Redesigning a nanobody against small nuclear ribonucleoprotein E

The nanobody covers a surface of eukaryotic small nuclear ribonucleoprotein E where a helix lies beside several strands and their loops, mixing hydrophobic side chains with polar and charged ones. All structures and outcomes here are computed, and none has been tested in an experiment.

Target sequence: MASTKVQRIMTQPINLIFRFLQSKARIQIWLFEQKDLRIEGRITGFDEYMNLVLDEAEEVSIKKNTRKPLGRILLKGDNITLMMNTGK

Starting nanobody sequence: QVQLQESGGGLVQSGGSLRLSCAASRNDNGPYAVGWYRQAPGNQRELVASIGMLGGTKYVDSVKGRFTISRDIAENTVYLQMNSLNPEDTAVYYCKGWFPESGESVDYWGKGTQVTVSS

Numbering runs sequentially along each chain and follows no antibody scheme. Each trial mutates the working design, the best nanobody so far, and is compared with it.

1. What do Y32F, G52L and F99Y do, one in each binding loop (CDR)? Computed binding goes down, and the starting design stays. Binder Tyr32 has no stable contact, Gly52 grazes target Phe32, Ile80 and Thr81, and Phe99 skims target Leu82. The variant cannot be placed reliably, so its contacts offer no explanation.

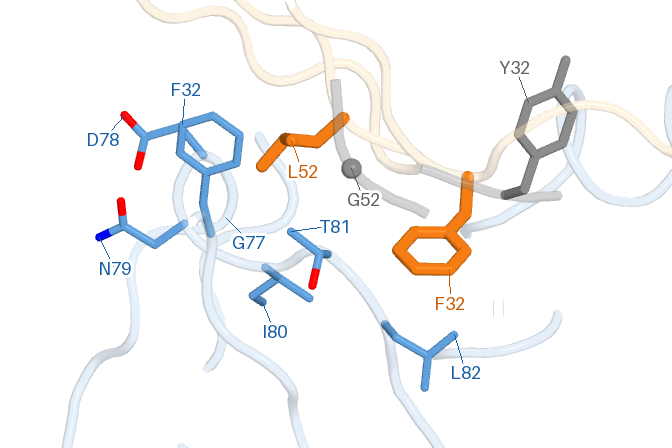
G52L and Y32F near target Phe32, Ile80, Thr81 and Leu82, with old side chains gray, new ones orange and target residues blue. Dashes in these pictures mark polar contacts in a single prediction; the description keeps to bonds found in a majority of the models.

2. How does the nanobody take G30Y, W98Y and E104D? The predicted effect is strongly negative, and they are dropped. Binder Gly30 has no lasting contact, but Trp98 rests against target Phe32, Thr81 and Leu82, while Glu104 forms a salt bridge with target Arg38. No dependable binding position emerges. The smaller ring and shorter acid may fall short of those partners.

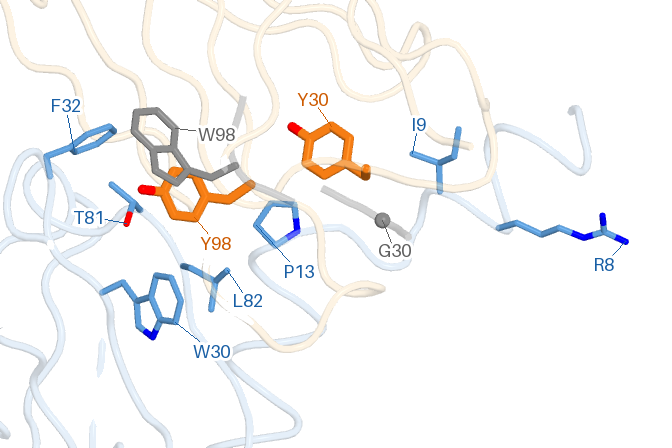
W98Y and G30Y with target Ile9, Trp30, Phe32, Thr81 and Leu82.

3. What about I51M in CDR2 with P100D and E104Y in CDR3? Computed binding falls steeply, so none is kept. Binder Ile51 only brushes the target, Pro100 lies against target Leu82, and Glu104 pairs with target Arg38. The variant's placement is uncertain, but putting a charge beside leucine while removing the one facing arginine is plausibly costly.

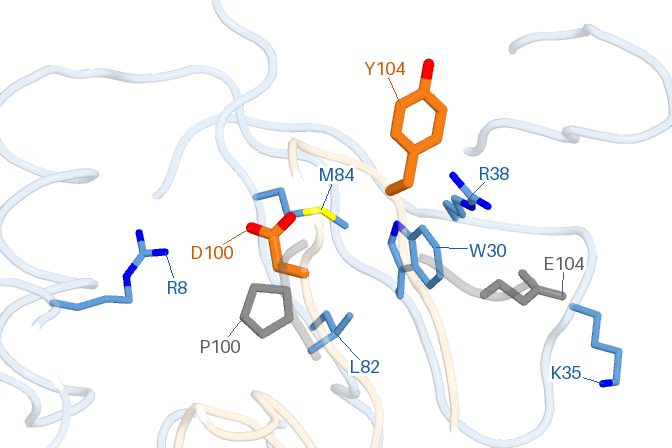
P100D and E104Y, overlaid on the earlier pose, with target Trp30, Lys35, Arg38 and Leu82.

4. What follows from S50A, G56D and K58I, all in CDR2? The set has a large negative predicted effect and is discarded. Binder Ser50 meets target Phe32, Gly56 skims target Gly77 and Asp78, and Lys58 hydrogen-bonds to target Asn79. The variant finds no clear position. Isoleucine cannot make that bond, and the new aspartate may repel target Asp78.

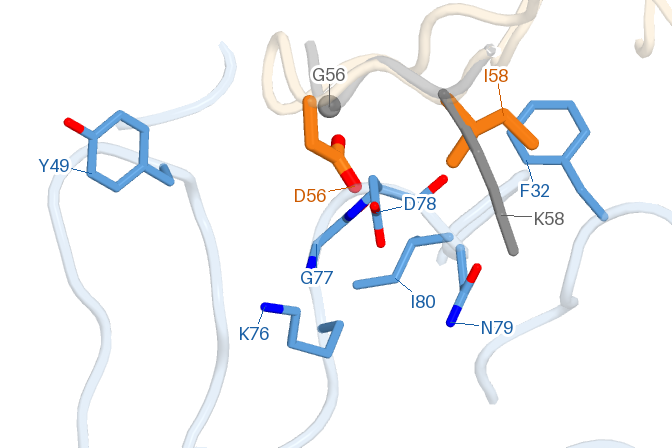
K58I and G56D, overlaid on the earlier pose, with target Phe32, Gly77, Asp78 and Asn79.

5. And S50T with L54Y, in the same loop? Down goes computed binding, by a wide margin, and the starting design remains. Binder Ser50 touches target Phe32, while Leu54 nestles among target Pro13, Ile17, Met50, Ile80 and Met83. Tyrosine may be too large and polar for that hydrophobic hollow, though the variant has no trustworthy placement to show it.

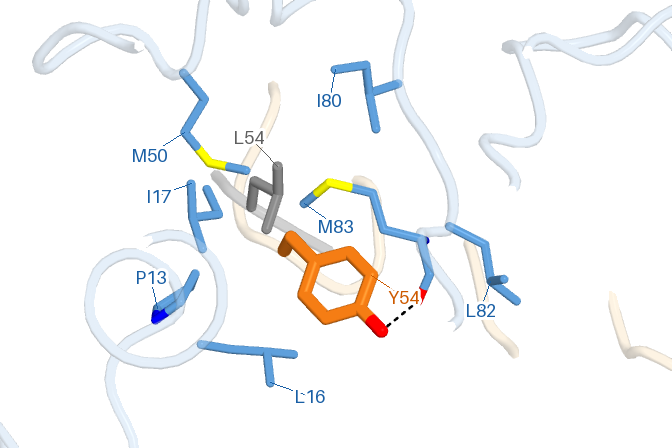
L54Y among target Pro13, Ile17, Met50, Ile80 and Met83.

6. What happens when Y32F and G52L come with S105P in CDR3? Computed binding goes up, and this becomes the working design. Binder Leu52 fills space against target Phe32, Asn79, Ile80 and Thr81, which glycine hardly reached. Pro105 lies against target Trp30, Leu82 and Met84, where serine had no stable contact, and the binder's new Phe32 grazes target Leu82. The nanobody shifts: its Tyr37 and Leu47 leave target Glu33, while its Lys58 gains target Phe32 and a hydrogen bond to the backbone of target Asp78. The added hydrophobic contact probably outweighs the losses.

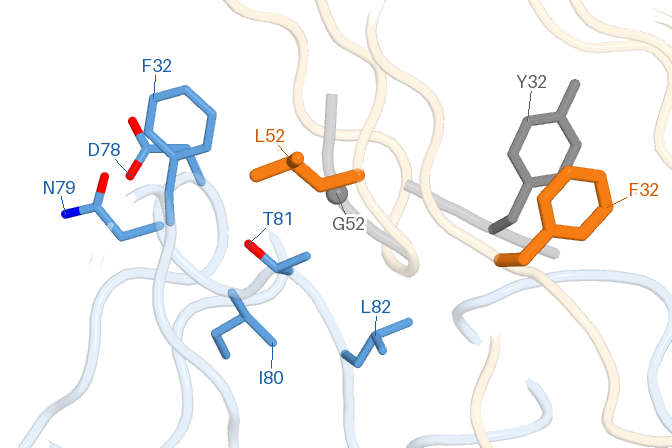
G52L and Y32F beside target Phe32, Asn79, Ile80, Thr81 and Leu82.

7. How do M53F, W98E and P105G fare? Their predicted effect is heavily negative, and they are set aside. Binder Met53 lies against target Leu16, Leu82 and Met83, with a backbone hydrogen bond to target Thr81; Trp98 and Pro105 also touch target Leu82. The variant cannot be placed with confidence. A rigid ring, a charge and a missing side chain could each disrupt this hydrophobic patch.

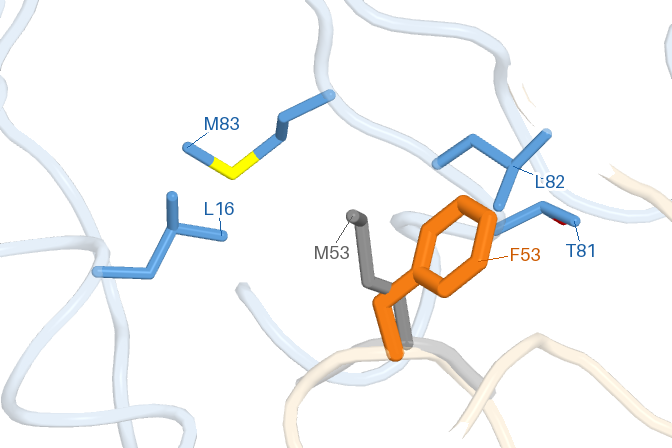
M53F, overlaid on the earlier pose, with target Leu16, Thr81, Leu82 and Met83.

8. Where do M53I, K58F and E104W lead? To a sharp drop in computed binding, so the working design stands. The variant's position is unresolved, but its side chains can supply neither binder Lys58's hydrogen bonds to target Asp78 and Asn79 nor binder Glu104's salt bridge to target Arg38. Branched isoleucine may also fit less well than methionine beside target Leu16.

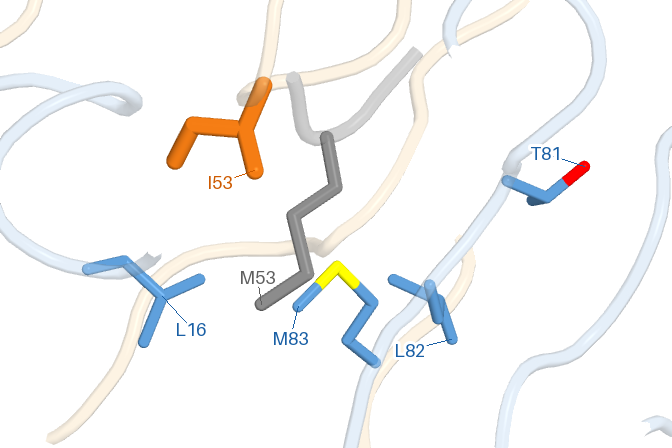
M53I, overlaid on the earlier pose, with target Leu16, Thr81, Leu82 and Met83.

9. What if CDR1 takes the bulkier residues of D28Y and G30L? The predicted effect is very negative, and neither is retained. Binder Asp28 and Gly30 only graze target Ile9, and the variant has no reliable placement. Such faint contacts do not explain so large a loss.

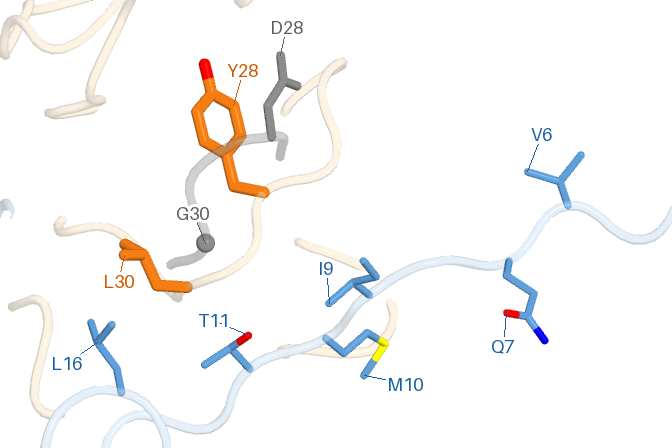
D28Y and G30L near target Val6, Ile9, Met10 and Thr11.

10. How does M53S work out alongside P100I? Computed binding goes far down, and the pair is dropped. Binder Pro100 now only skims target Leu82, Met83 and Met84, whereas Met53 sits firmly against target Leu16, Leu82 and Met83. No clear arrangement emerges. Serine probably leaves hydrophobic space empty, and losing proline may loosen CDR3.

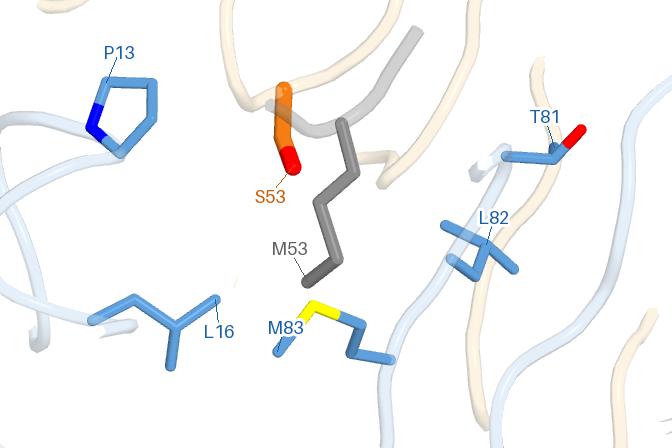
M53S, overlaid on the earlier pose, with target Leu16, Thr81, Leu82 and Met83.

11. What comes of pairing G30L with F99Q? The predicted effect is negative, leaving the working design unchanged. Binder Gly30 brushes target Ile9 and Phe99 brushes target Leu82, while neither replacement holds a stable contact. The new side chains seem to add nothing, though these small losses say little about the cause.

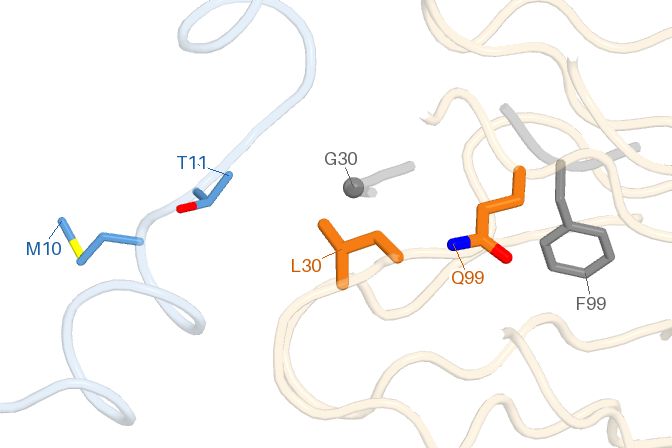
G30L and F99Q, shown with target Met10 and Thr11.

12. What does P105S do alone, restoring the original serine? Computed binding drops greatly, so proline stays. Binder Pro105 rests against target Trp30, Leu82 and Met84, and with serine the nanobody has no dependable position. This single mutation isolates proline's importance in the working design. Its ring probably both covers the hydrophobic patch and stiffens CDR3.

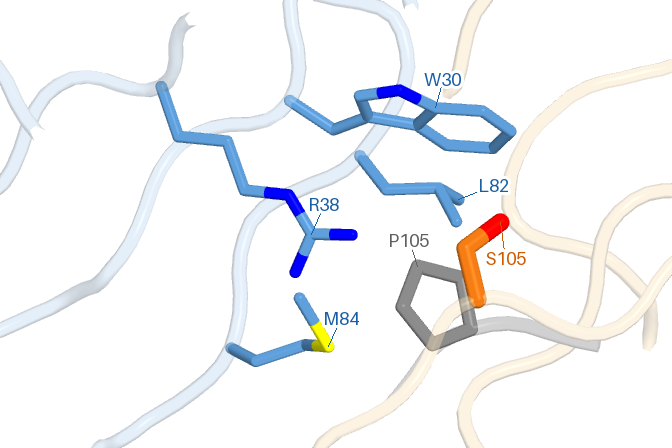
P105S, overlaid on the earlier pose, with target Trp30, Arg38, Leu82 and Met84.

13. What do S50N and G55S bring to CDR2? They bring a strongly negative predicted effect and are discarded. Binder Ser50 now only grazes target Phe32, Gly55 has no lasting contact, and the variant cannot be placed reliably. The contacts leave this unexplained, although glycine may permit a turn that serine strains.

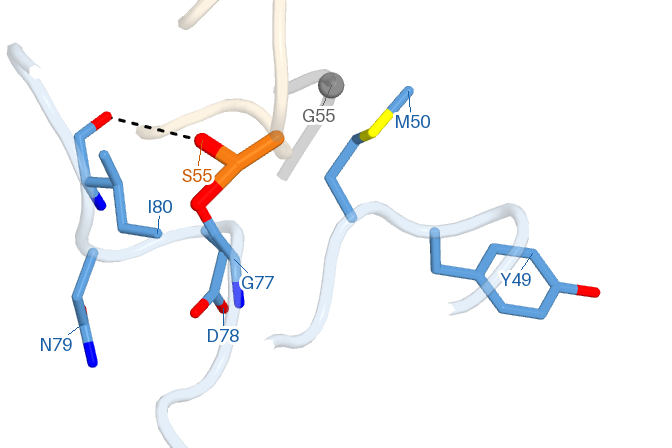
G55S near target Tyr49, Met50, Gly77, Asp78 and Asn79.

14. And P31S by itself, in CDR1? The predicted effect is positive, and serine joins the working design. Binder Pro31 has no stable contact, whereas Ser31 lightly touches target Leu16; framework residue Ile73 of the binder meanwhile loses target Gln12. That exchange hardly explains the gain, which may come from a freer loop backbone.

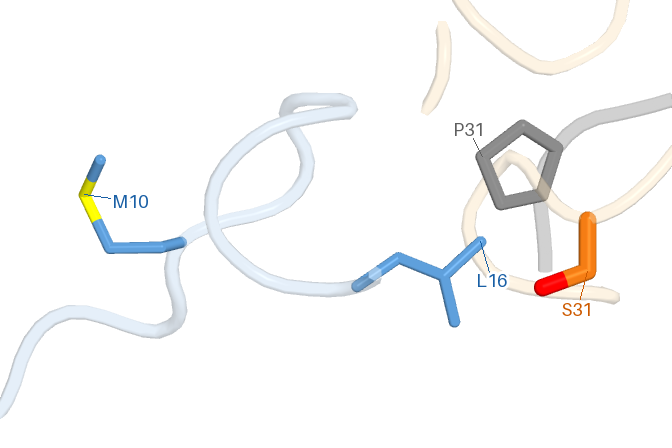
P31S with target Met10 and Leu16.

15. What is the result of A33N, also in CDR1? Computed binding goes down a long way, and alanine is kept. Binder Asn33 retains alanine's contact with target Thr81 and adds a hydrogen bond to its backbone. However, binder Met53 loses its own backbone bond to that threonine, and Lys58 loses its bond to target Asp78. Asparagine appears to compete with CDR2, at a cost that binder Pro100's firmer contact with target Leu82 does not repay.

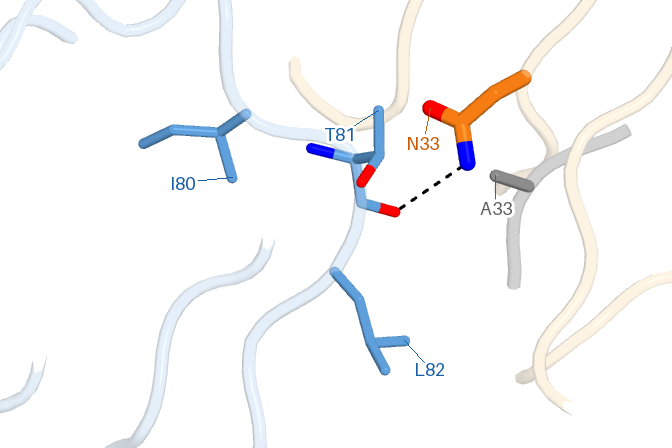
A33N beside target Ile80, Thr81 and Leu82.

16. How do G56T and W98V act together? Up goes computed binding, and both enter the working design. Binder Thr56 rests against target Asp78, where glycine had no stable contact. Val98 meets target Trp30 in place of tryptophan's contact with target Leu82, which binder Pro100 now takes up. Binder Leu52 loses target Asn79, and Ile73 loses target Thr11. The smaller valine may let CDR3 settle closer, but neither mutation can be credited alone.

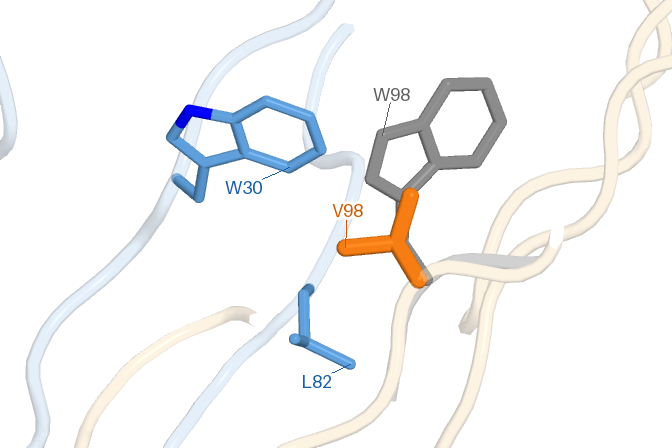
W98V with target Trp30 and Leu82.

17. What happens with L52S, M53I and V98Y? The predicted effect is severely negative, and all are dropped. Binder Ser52 only skims target Phe32, Ile80 and Thr81, which leucine covers. Ile53 keeps the backbone bond to target Thr81 but loses methionine's reach to target Leu16 and Met83. Tyr98 trades target Trp30 for Phe32, Thr81 and Leu82. The nanobody shifts, regaining its early contacts with target Glu33, while binder Leu54 loses target Ile80 and Lys58 loses target Phe32 and Asp78. A looser CDR2 fit is a likely cause.

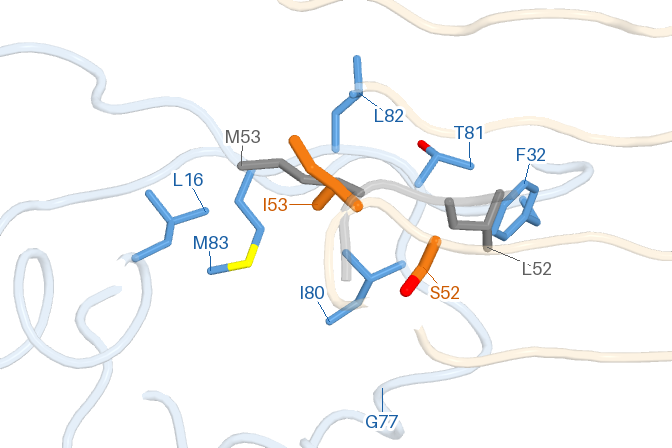
M53I and L52S with target Leu16, Phe32, Ile80, Thr81 and Met83.

18. What if L52G and T56G restore the original glycines in CDR2? Computed binding falls sharply, so leucine and threonine stay. Binder Gly52 loses target Phe32 and only grazes Ile80 and Thr81, while Gly56 merely skims target Gly77 and Asp78. Binder Lys58 also loses target Phe32 and its backbone bond to Asp78, and Pro100 loses target Met84. Despite gains elsewhere, such as binder Leu54 reaching target Met50, the loop seems poorly supported without these side chains.

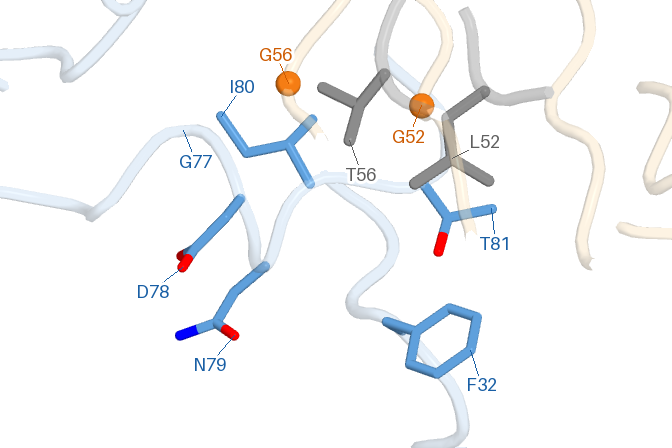
L52G and T56G beside target Phe32, Gly77, Asp78, Ile80 and Thr81.

The best design overall comes from trial 16 and carries P31S, Y32F, G52L, G56T, W98V and S105P. Its predicted binding is far better than the starting design's, and its interface is modelled with moderate confidence.

Final nanobody sequence: QVQLQESGGGLVQSGGSLRLSCAASRNDNGSFAVGWYRQAPGNQRELVASILMLGTTKYVDSVKGRFTISRDIAENTVYLQMNSLNPEDTAVYYCKGVFPESGEPVDYWGKGTQVTVSS

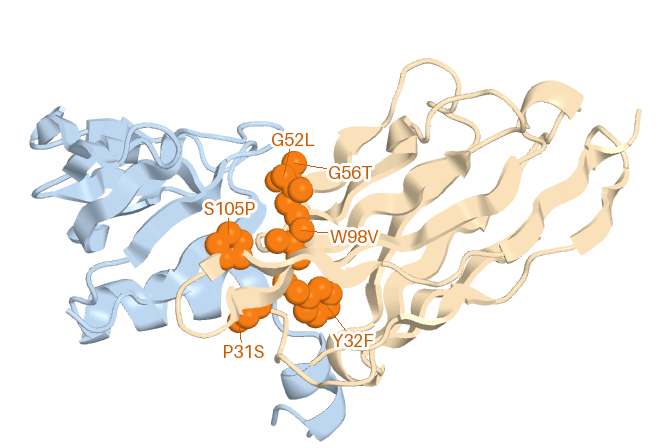
The final complex, with the target pale blue, the binder pale orange and side chains that differ from the start as orange spheres.

So what does this target want from a binder? The predictions favor hydrophobic cover centered on its stretch from Ile80 to Met84. In CDR2, that means Leu52 against target Phe32, Ile80 and Thr81, flexible Met53 reaching target Leu16, Leu82 and Met83, and Leu54 beside target Pro13 and Ile17. In CDR3, they favor compact side chains: Val98 by target Trp30, Pro100 by target Leu82 and Met84, and Pro105 against target Trp30, Arg38 and Met84. Around this core they favor binder Thr56 by target Asp78, Lys58 hydrogen-bonding to target Asp78 and Asn79, and acidic Glu104 facing target Arg38.

Single mutations give the clearest support, favoring binder Pro105, Ser31 and a small Ala33 that leaves Met53's backbone bond to target Thr81 intact. On the weaker evidence of combined mutations, the predictions argue against shrinking binder Leu52, replacing Met53, putting aromatic bulk at position 54, adding charge beside target Leu82, or giving up Lys58 and Glu104.